A phenylalanine on a strand, with a helix and several loops nearby, marks this site on a DUF317 domain-containing protein from Streptomyces. Every structure and binding outcome here is computed, not measured.

The target's sequence: MTERQLAAFADTHLWRVPFDTSPRHLVGPGDDRRVTHVLAAAGWTPVSDPLASEIVLSSPDHRHSLQFEPRSSTSAWWRLRAQSTDAEPGWYAEFGELVPAEVLAAVAEALVLPPPSEPQDTLTAARDAGWDIDARGVADSPDRACRIERLREADSTTAWYVRAHDPYRGPQGPRLWHAMFEARTPEHLVQAFVTALADPAPVQRGMHER

The starting minibinder, 72 residues long: GIRILINIGPKDGELVITVSVFDDDGKLLNTLEFDEDSFDDDDFDRFPELSEEERLALRFAVKFYFKRLGRR

Here is the predicted structure of the unmutated complex.
Amino acid sequence: MTERQLAAFADTHLWRVPFDTSPRHLVGPGDDRRVTHVLAAAGWTPVSDPLASEIVLSSPDHRHSLQFEPRSSTSAWWRLRAQSTDAEPGWYAEFGELVPAEVLAAVAEALVLPPPSEPQDTLTAARDAGWDIDARGVADSPDRACRIERLREADSTTAWYVRAHDPYRGPQGPRLWHAMFEARTPEHLVQAFVTALADPAPVQRGMHER
Amino acid sequence: GIRILINIGPKDGELVITVSVFDDDGKLLNTLEFDEDSFDDDDFDRFPELSEEERLALRFAVKFYFKRLGRR
Repeated sequence: MTERQLAAFADTHLWRVPFDTSPRHLVGPGDDRRVTHVLAAAGWTPVSDPLASEIVLSSPDHRHSLQFEPRSSTSAWWRLRAQSTDAEPGWYAEFGELVPAEVLAAVAEALVLPPPSEPQDTLTAARDAGWDIDARGVADSPDRACRIERLREADSTTAWYVRAHDPYRGPQGPRLWHAMFEARTPEHLVQAFVTALADPAPVQRGMHER
Repeated sequence: GIRILINIGPKDGELVITVSVFDDDGKLLNTLEFDEDSFDDDDFDRFPELSEEERLALRFAVKFYFKRLGRR
């Protein structure tokens, strides 16, 4: 059996053999529908052209939108926006293709729920999972293949940048994926991202090989 | 049923994929390590706990992760 025949056979049968896969920063995207299902269940509706190559979902009050653009010409396949209002400034976050859908779904879940009433430590789950956190608040996964950076802006607001890197080439090598949370992004969304990402529990893969 | 865990991580400067097979009670039945240089398609026959279909799916999953994460 040729490699092409083997690949075709695997494509028809991989959905039957789920694997638990870890660590989360290296497992790949999984099923994008996890993200859009969370938002649709919360009443978000499509506002994109059904013939377009992208999907844009809008919240019921139109304050928030999620854009999913597979095969985007940029490195960001997911873009999350909050519109400015008279009462609150807008904000923006973006995520690369290989960010696990379970992690993005956790962000979506946090967004559709009321914000927590108490301040929270954004890096708690990473610290608990044994990530190395330096004095500047830069967190590195134990395998050194993922880094979370706190970026203090001049106006004392905080932006967040997360990247997974090629395990052979380290943090200076090619990026596998990124996440960026613009300053003013609600911190509990960043915490939801970190909590889902740093969770040592494996996630299932194998069915949709992205 | 049988549970399969794929763990991806560097070990001693190499990308290593560790595959572990567990029974329903969480008891480890088998574990093998693969690296890109010594990886052989026939190595998956060393999982007698798995069906032919499971071995084939595992083979392609491991090859897929080496292709995505290995020396490009």

The binder's first strand pairs with target D20 and S22, while its second helix lies across target F19 and its surroundings. Each variant makes swaps in the reference, the best design so far.

Problem: What do I4V and L5V do in the first strand?

Solution: They are predicted to be tolerated, leaving the reference unchanged. V4 still meets target F19 but loses its backbone hydrogen bond to D20, while V5 leaves target P202 and only grazes D20. These contacts appear to have some slack.

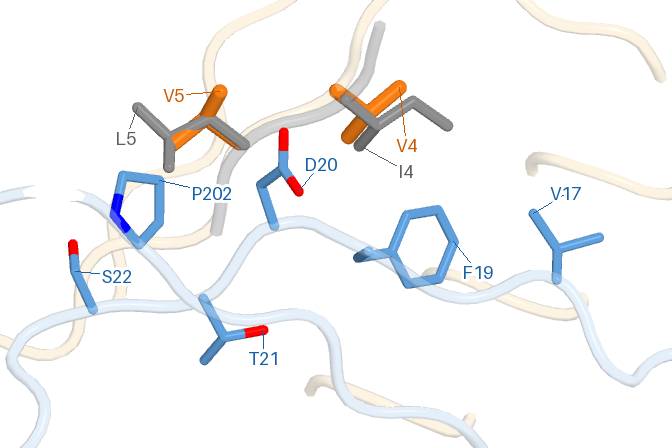
I4V and L5V near target F19, D20 and P202, with old side chains gray, new ones orange and target residues blue. Each close-up shows one of several predicted models, with close polar atoms joined by dashes; the text goes by what most predictions agree on, which may be fewer bonds.

Problem: How do I6V, I8Y and L32Q fare?

Solution: This variant is a far poorer predicted binder. V6 loses target T21, Y8 keeps isoleucine's contacts with target S22 and L26, and Q32 stays off the interface. Binder Y65 loses its hydrogen bond to target V27, so the strand swaps may disturb the helix.

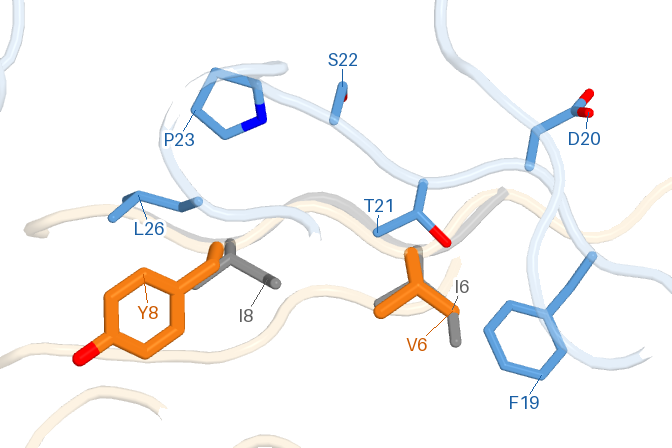
I6V and I8Y near target F19, T21 and L26.

Problem: What about I6V with I8P and D24E?

Solution: The calculation disfavors them. V6 again loses target T21, and E24 makes no lasting contact. P8 touches target L26 but loses the backbone bond to S22, plausibly because proline has no amide hydrogen for strand pairing.

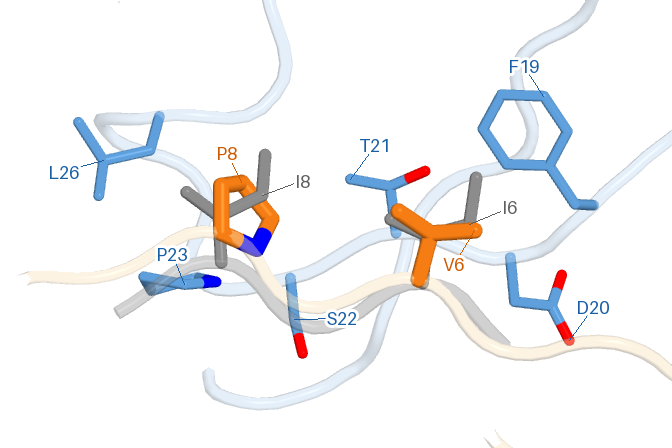
I6V and I8P near target S22 and L26.

Problem: What follows from I6M, K63A and R68E?

Solution: The variant underperforms badly in silico. M6 retains isoleucine's contacts, and position 63 stays clear of the target. R68 lay against target L98 and hydrogen-bonded to the R210 backbone; the shorter, oppositely charged glutamate does neither, making it the likeliest cause.

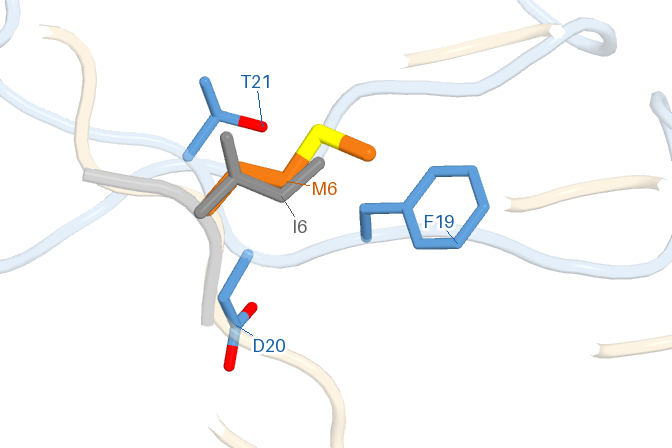
I6M near target F19, D20 and T21.

Problem: How do E54K and L69Y affect the second helix?

Solution: The calculation is indifferent to them. Y69 keeps target L176, adds L26 and P167, and hydrogen-bonds to the L26 backbone. K54 loosens its contact with target V17, and binder E53 loses its salt bridge to target R16. Gains and losses may cancel.

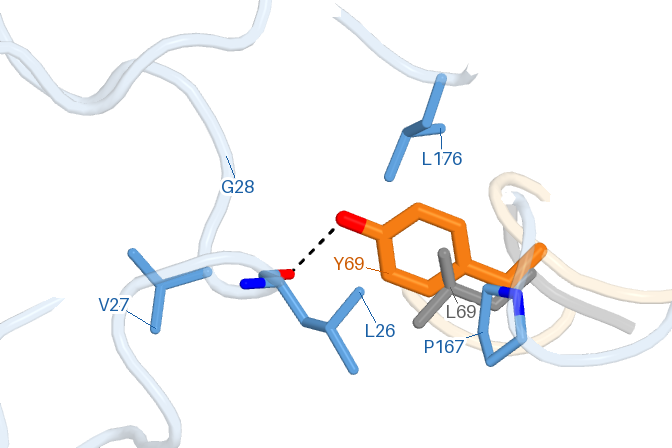
L69Y near target L26, P167 and L176.

Problem: What happens with I6N and G70W?

Solution: The pair is predicted to be damaging. N6 keeps the backbone pairing but loses side-chain contact with target F19 and T21, suggesting that a polar amide suits this spot poorly. W70 merely brushes target D166, and binder R68 loses its bond to target R210.

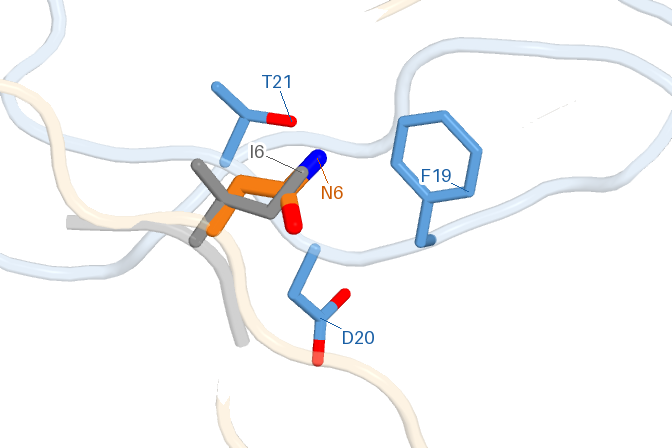
I6N near target F19 and T21.

Problem: How do L5K, N7H and L58A compare?

Solution: They outperform in silico and are carried forward as the reference. K5 leaves target P202 but stays against D20, whose negative charge may suit lysine. H7 preserves the hydrogen bond to target S22, while A58 largely withdraws from F19. The contacts do not clearly explain the gain.

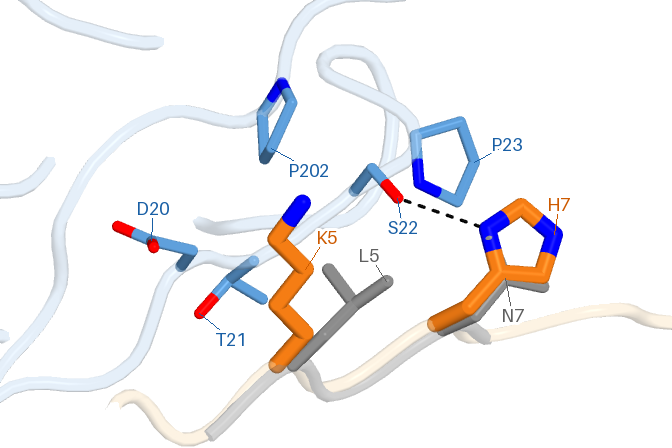
L5K and N7H near target D20, S22 and P202.

Problem: What do I6V, I8Y and G70N do to this reference?

Solution: They are strongly disfavored by the calculation. V6 keeps only its backbone bonds, and N70 skims target D166 and R169. Y8 extends to target P167 and Y168, but binder P10 loses target L26 and P167, as though the ring displaces it.

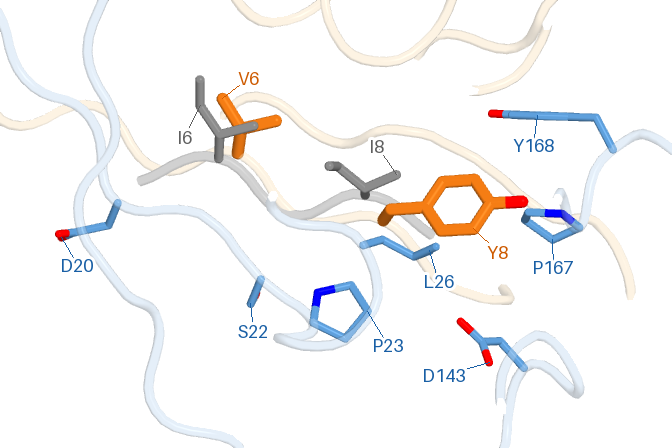
I8Y and I6V near target S22, L26, P167 and Y168.

Problem: And I8Y with G70N alone?

Solution: Predicted binding is again much poorer, so the loss does not require I6V. Y8 adds target T21 and Y168, N70 hardly reaches target R169, and the binder shifts position. Binder P10 loses the same partners despite new backbone bonds nearby.

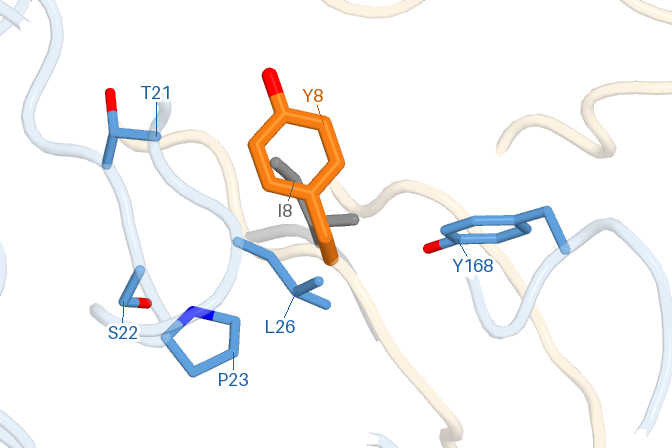
I8Y near target T21, L26 and Y168.

Problem: What is the effect of I8V and F60V?

Solution: The variant underperforms in silico. V8 keeps target S22 and L26, though binder P10 loses L26. On the helix, V60 retains target L6 and M207 but no longer reaches A10. Either smaller side chain could leave nonpolar surface less well covered.

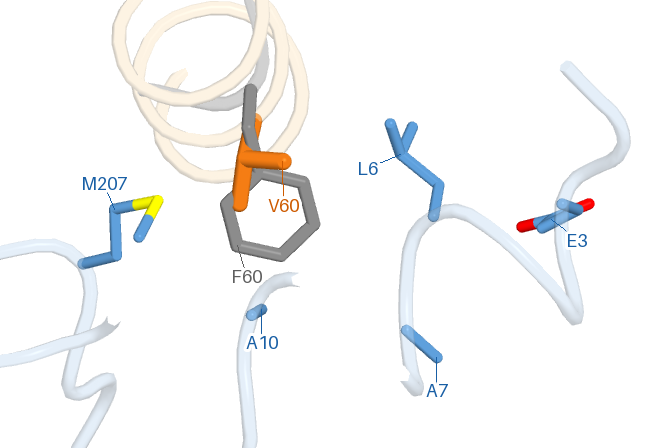
F60V near target L6, A10 and M207.

Problem: How does I6V fare alongside A61F?

Solution: The pair is predicted to be advantageous and joins the reference. V6 gives up target T21 but keeps F19 and the strand pairing. Where A61 met only target F19, F61 also reaches T21, R205, G206 and M207. The ring probably fills space that alanine left empty, though neither swap is tried alone.

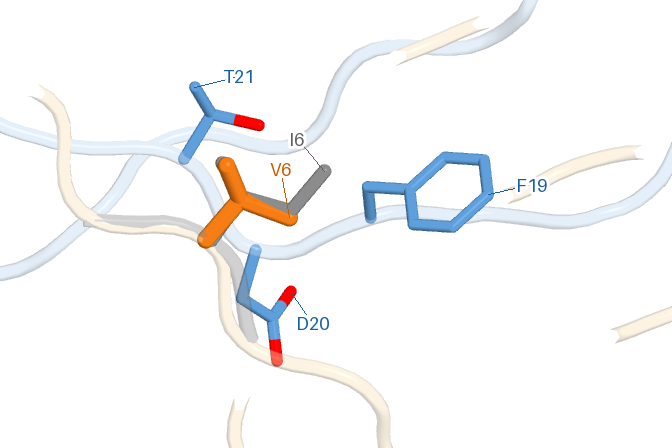
I6V near target F19, D20 and T21.

Problem: What do I8Y, S38T and G70N bring now?

Solution: They make a much poorer predicted binder. Y8 adds target P167, T38 stays away, and N70 grazes target D166 and L176. The binder moves, and its R68 and L69 lose target L98 and L176, suggesting a less settled helix end.

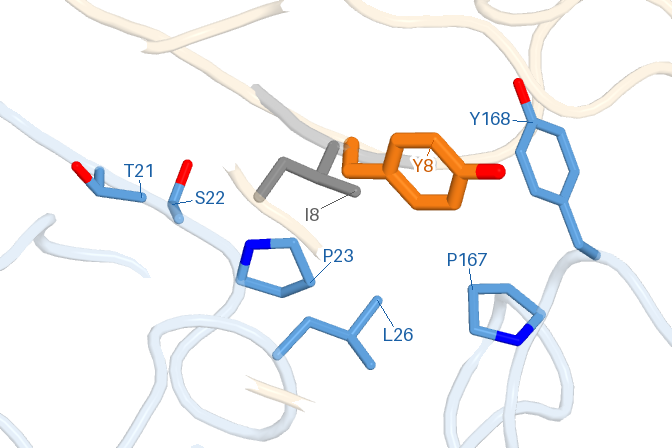
I8Y near target S22, L26 and P167.

Problem: What if I8Y and G70N are made without S38T?

Solution: The predicted damage remains large. Y8 gains no partners, N70 only brushes target L176, and binder R68 again loses target L98. Every variant containing I8Y fares badly, even the one retaining G70, which implicates tyrosine's bulk without isolating it.

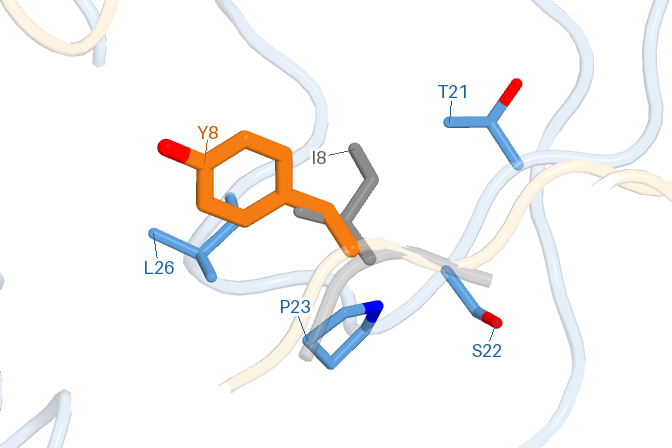
I8Y near target S22, P23 and L26.

Problem: How do I4V, L15A and E54Y perform?

Solution: The calculation disfavors this variant. V4 keeps its contacts and Y54 settles against target V17, but A15 in the second strand loses target P167. Binder F61 also loses target M207. Since I4V appeared in a tolerated variant, the other swaps are likelier causes.

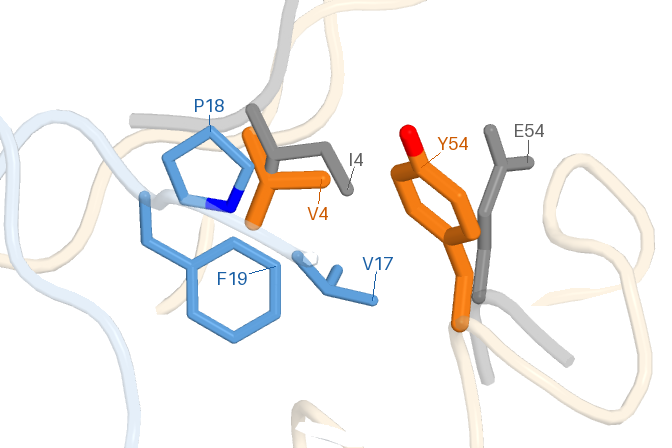
I4V and E54Y near target V17 and F19.

Problem: What comes of E14A and R72F?

Solution: They are predicted to be tolerated, and the reference stands. A14 gains a backbone bond to target Y168, and F72 moves from the edge of Y168 onto target H165, D166 and L176. Binder L15 and E36 lose target Y168, perhaps offsetting these additions.

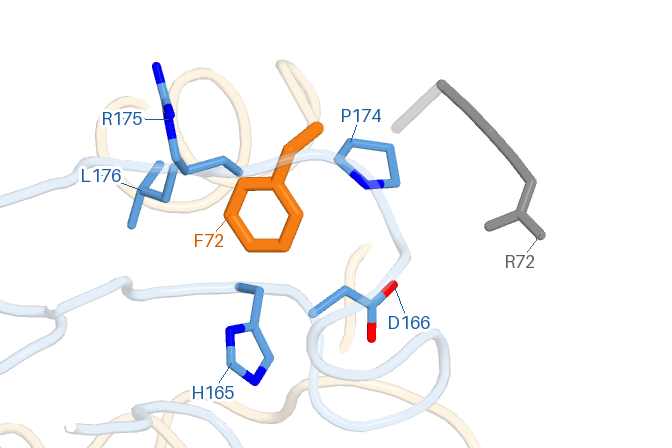
R72F near target H165, D166 and L176, with the old binder laid onto the new pose.

Problem: What do H7Y and L56I change?

Solution: Predicted binding is about the same, so neither is adopted. Y7 trades the hydrogen bond to target S22 for contact with S22 and P23. I56 keeps target F9 and adds W15, while binder A57 and F60 lose target L14. These look like even exchanges.

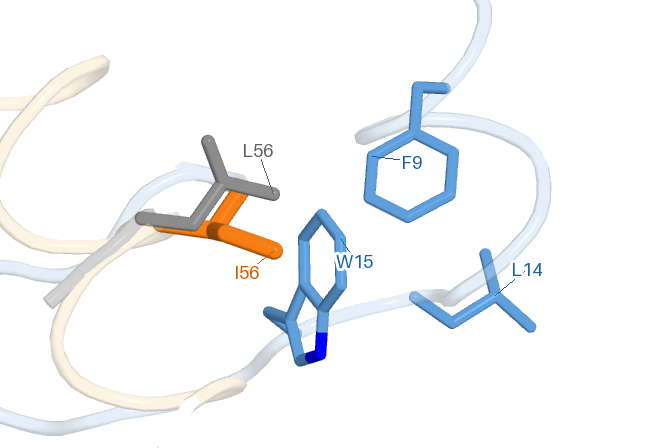
L56I near target F9, L14 and W15.

The best design overall carries L5K, I6V, N7H, L58A and A61F. It is a far better predicted binder than the start, with a confidently modelled interface.

Its sequence: GIRIKVHIGPKDGELVITVSVFDDDGKLLNTLEFDEDSFDDDDFDRFPELSEEERLAARFFVKFYFKRLGRR

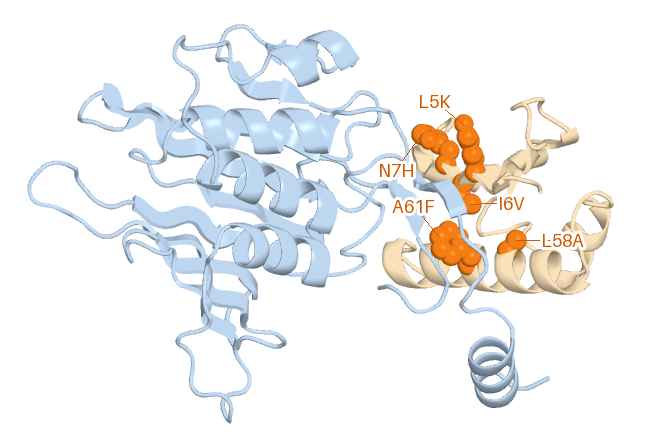
The final complex, with the target pale blue, the binder pale orange and side chains differing from the start as orange spheres.

The predictions favor a binder strand paired with target D20 and S22, with nonpolar side chains at binder positions 4 and 6 against target F19 and isoleucine at 8 against target L26. Binder R3 and K5 place positive charge beside target D20, while positions 7, 56 and 69 appear to accept some variety.

On the helix, the favored design has phenylalanine at 60 against target L6, A10 and L14, and another at 61 spanning target F19, T21 and R205 to M207. Binder Y65 and R68 hydrogen-bond to the target backbone at V27 and R210, and binder L15 covers target P167 and Y168.

The calculation disfavors variants with tyrosine, proline or valine at binder position 8, asparagine at 6, glutamate at 68, smaller side chains at 15 or 60, or replacements for G70. All these swaps come in combinations, so their individual effects remain inferences.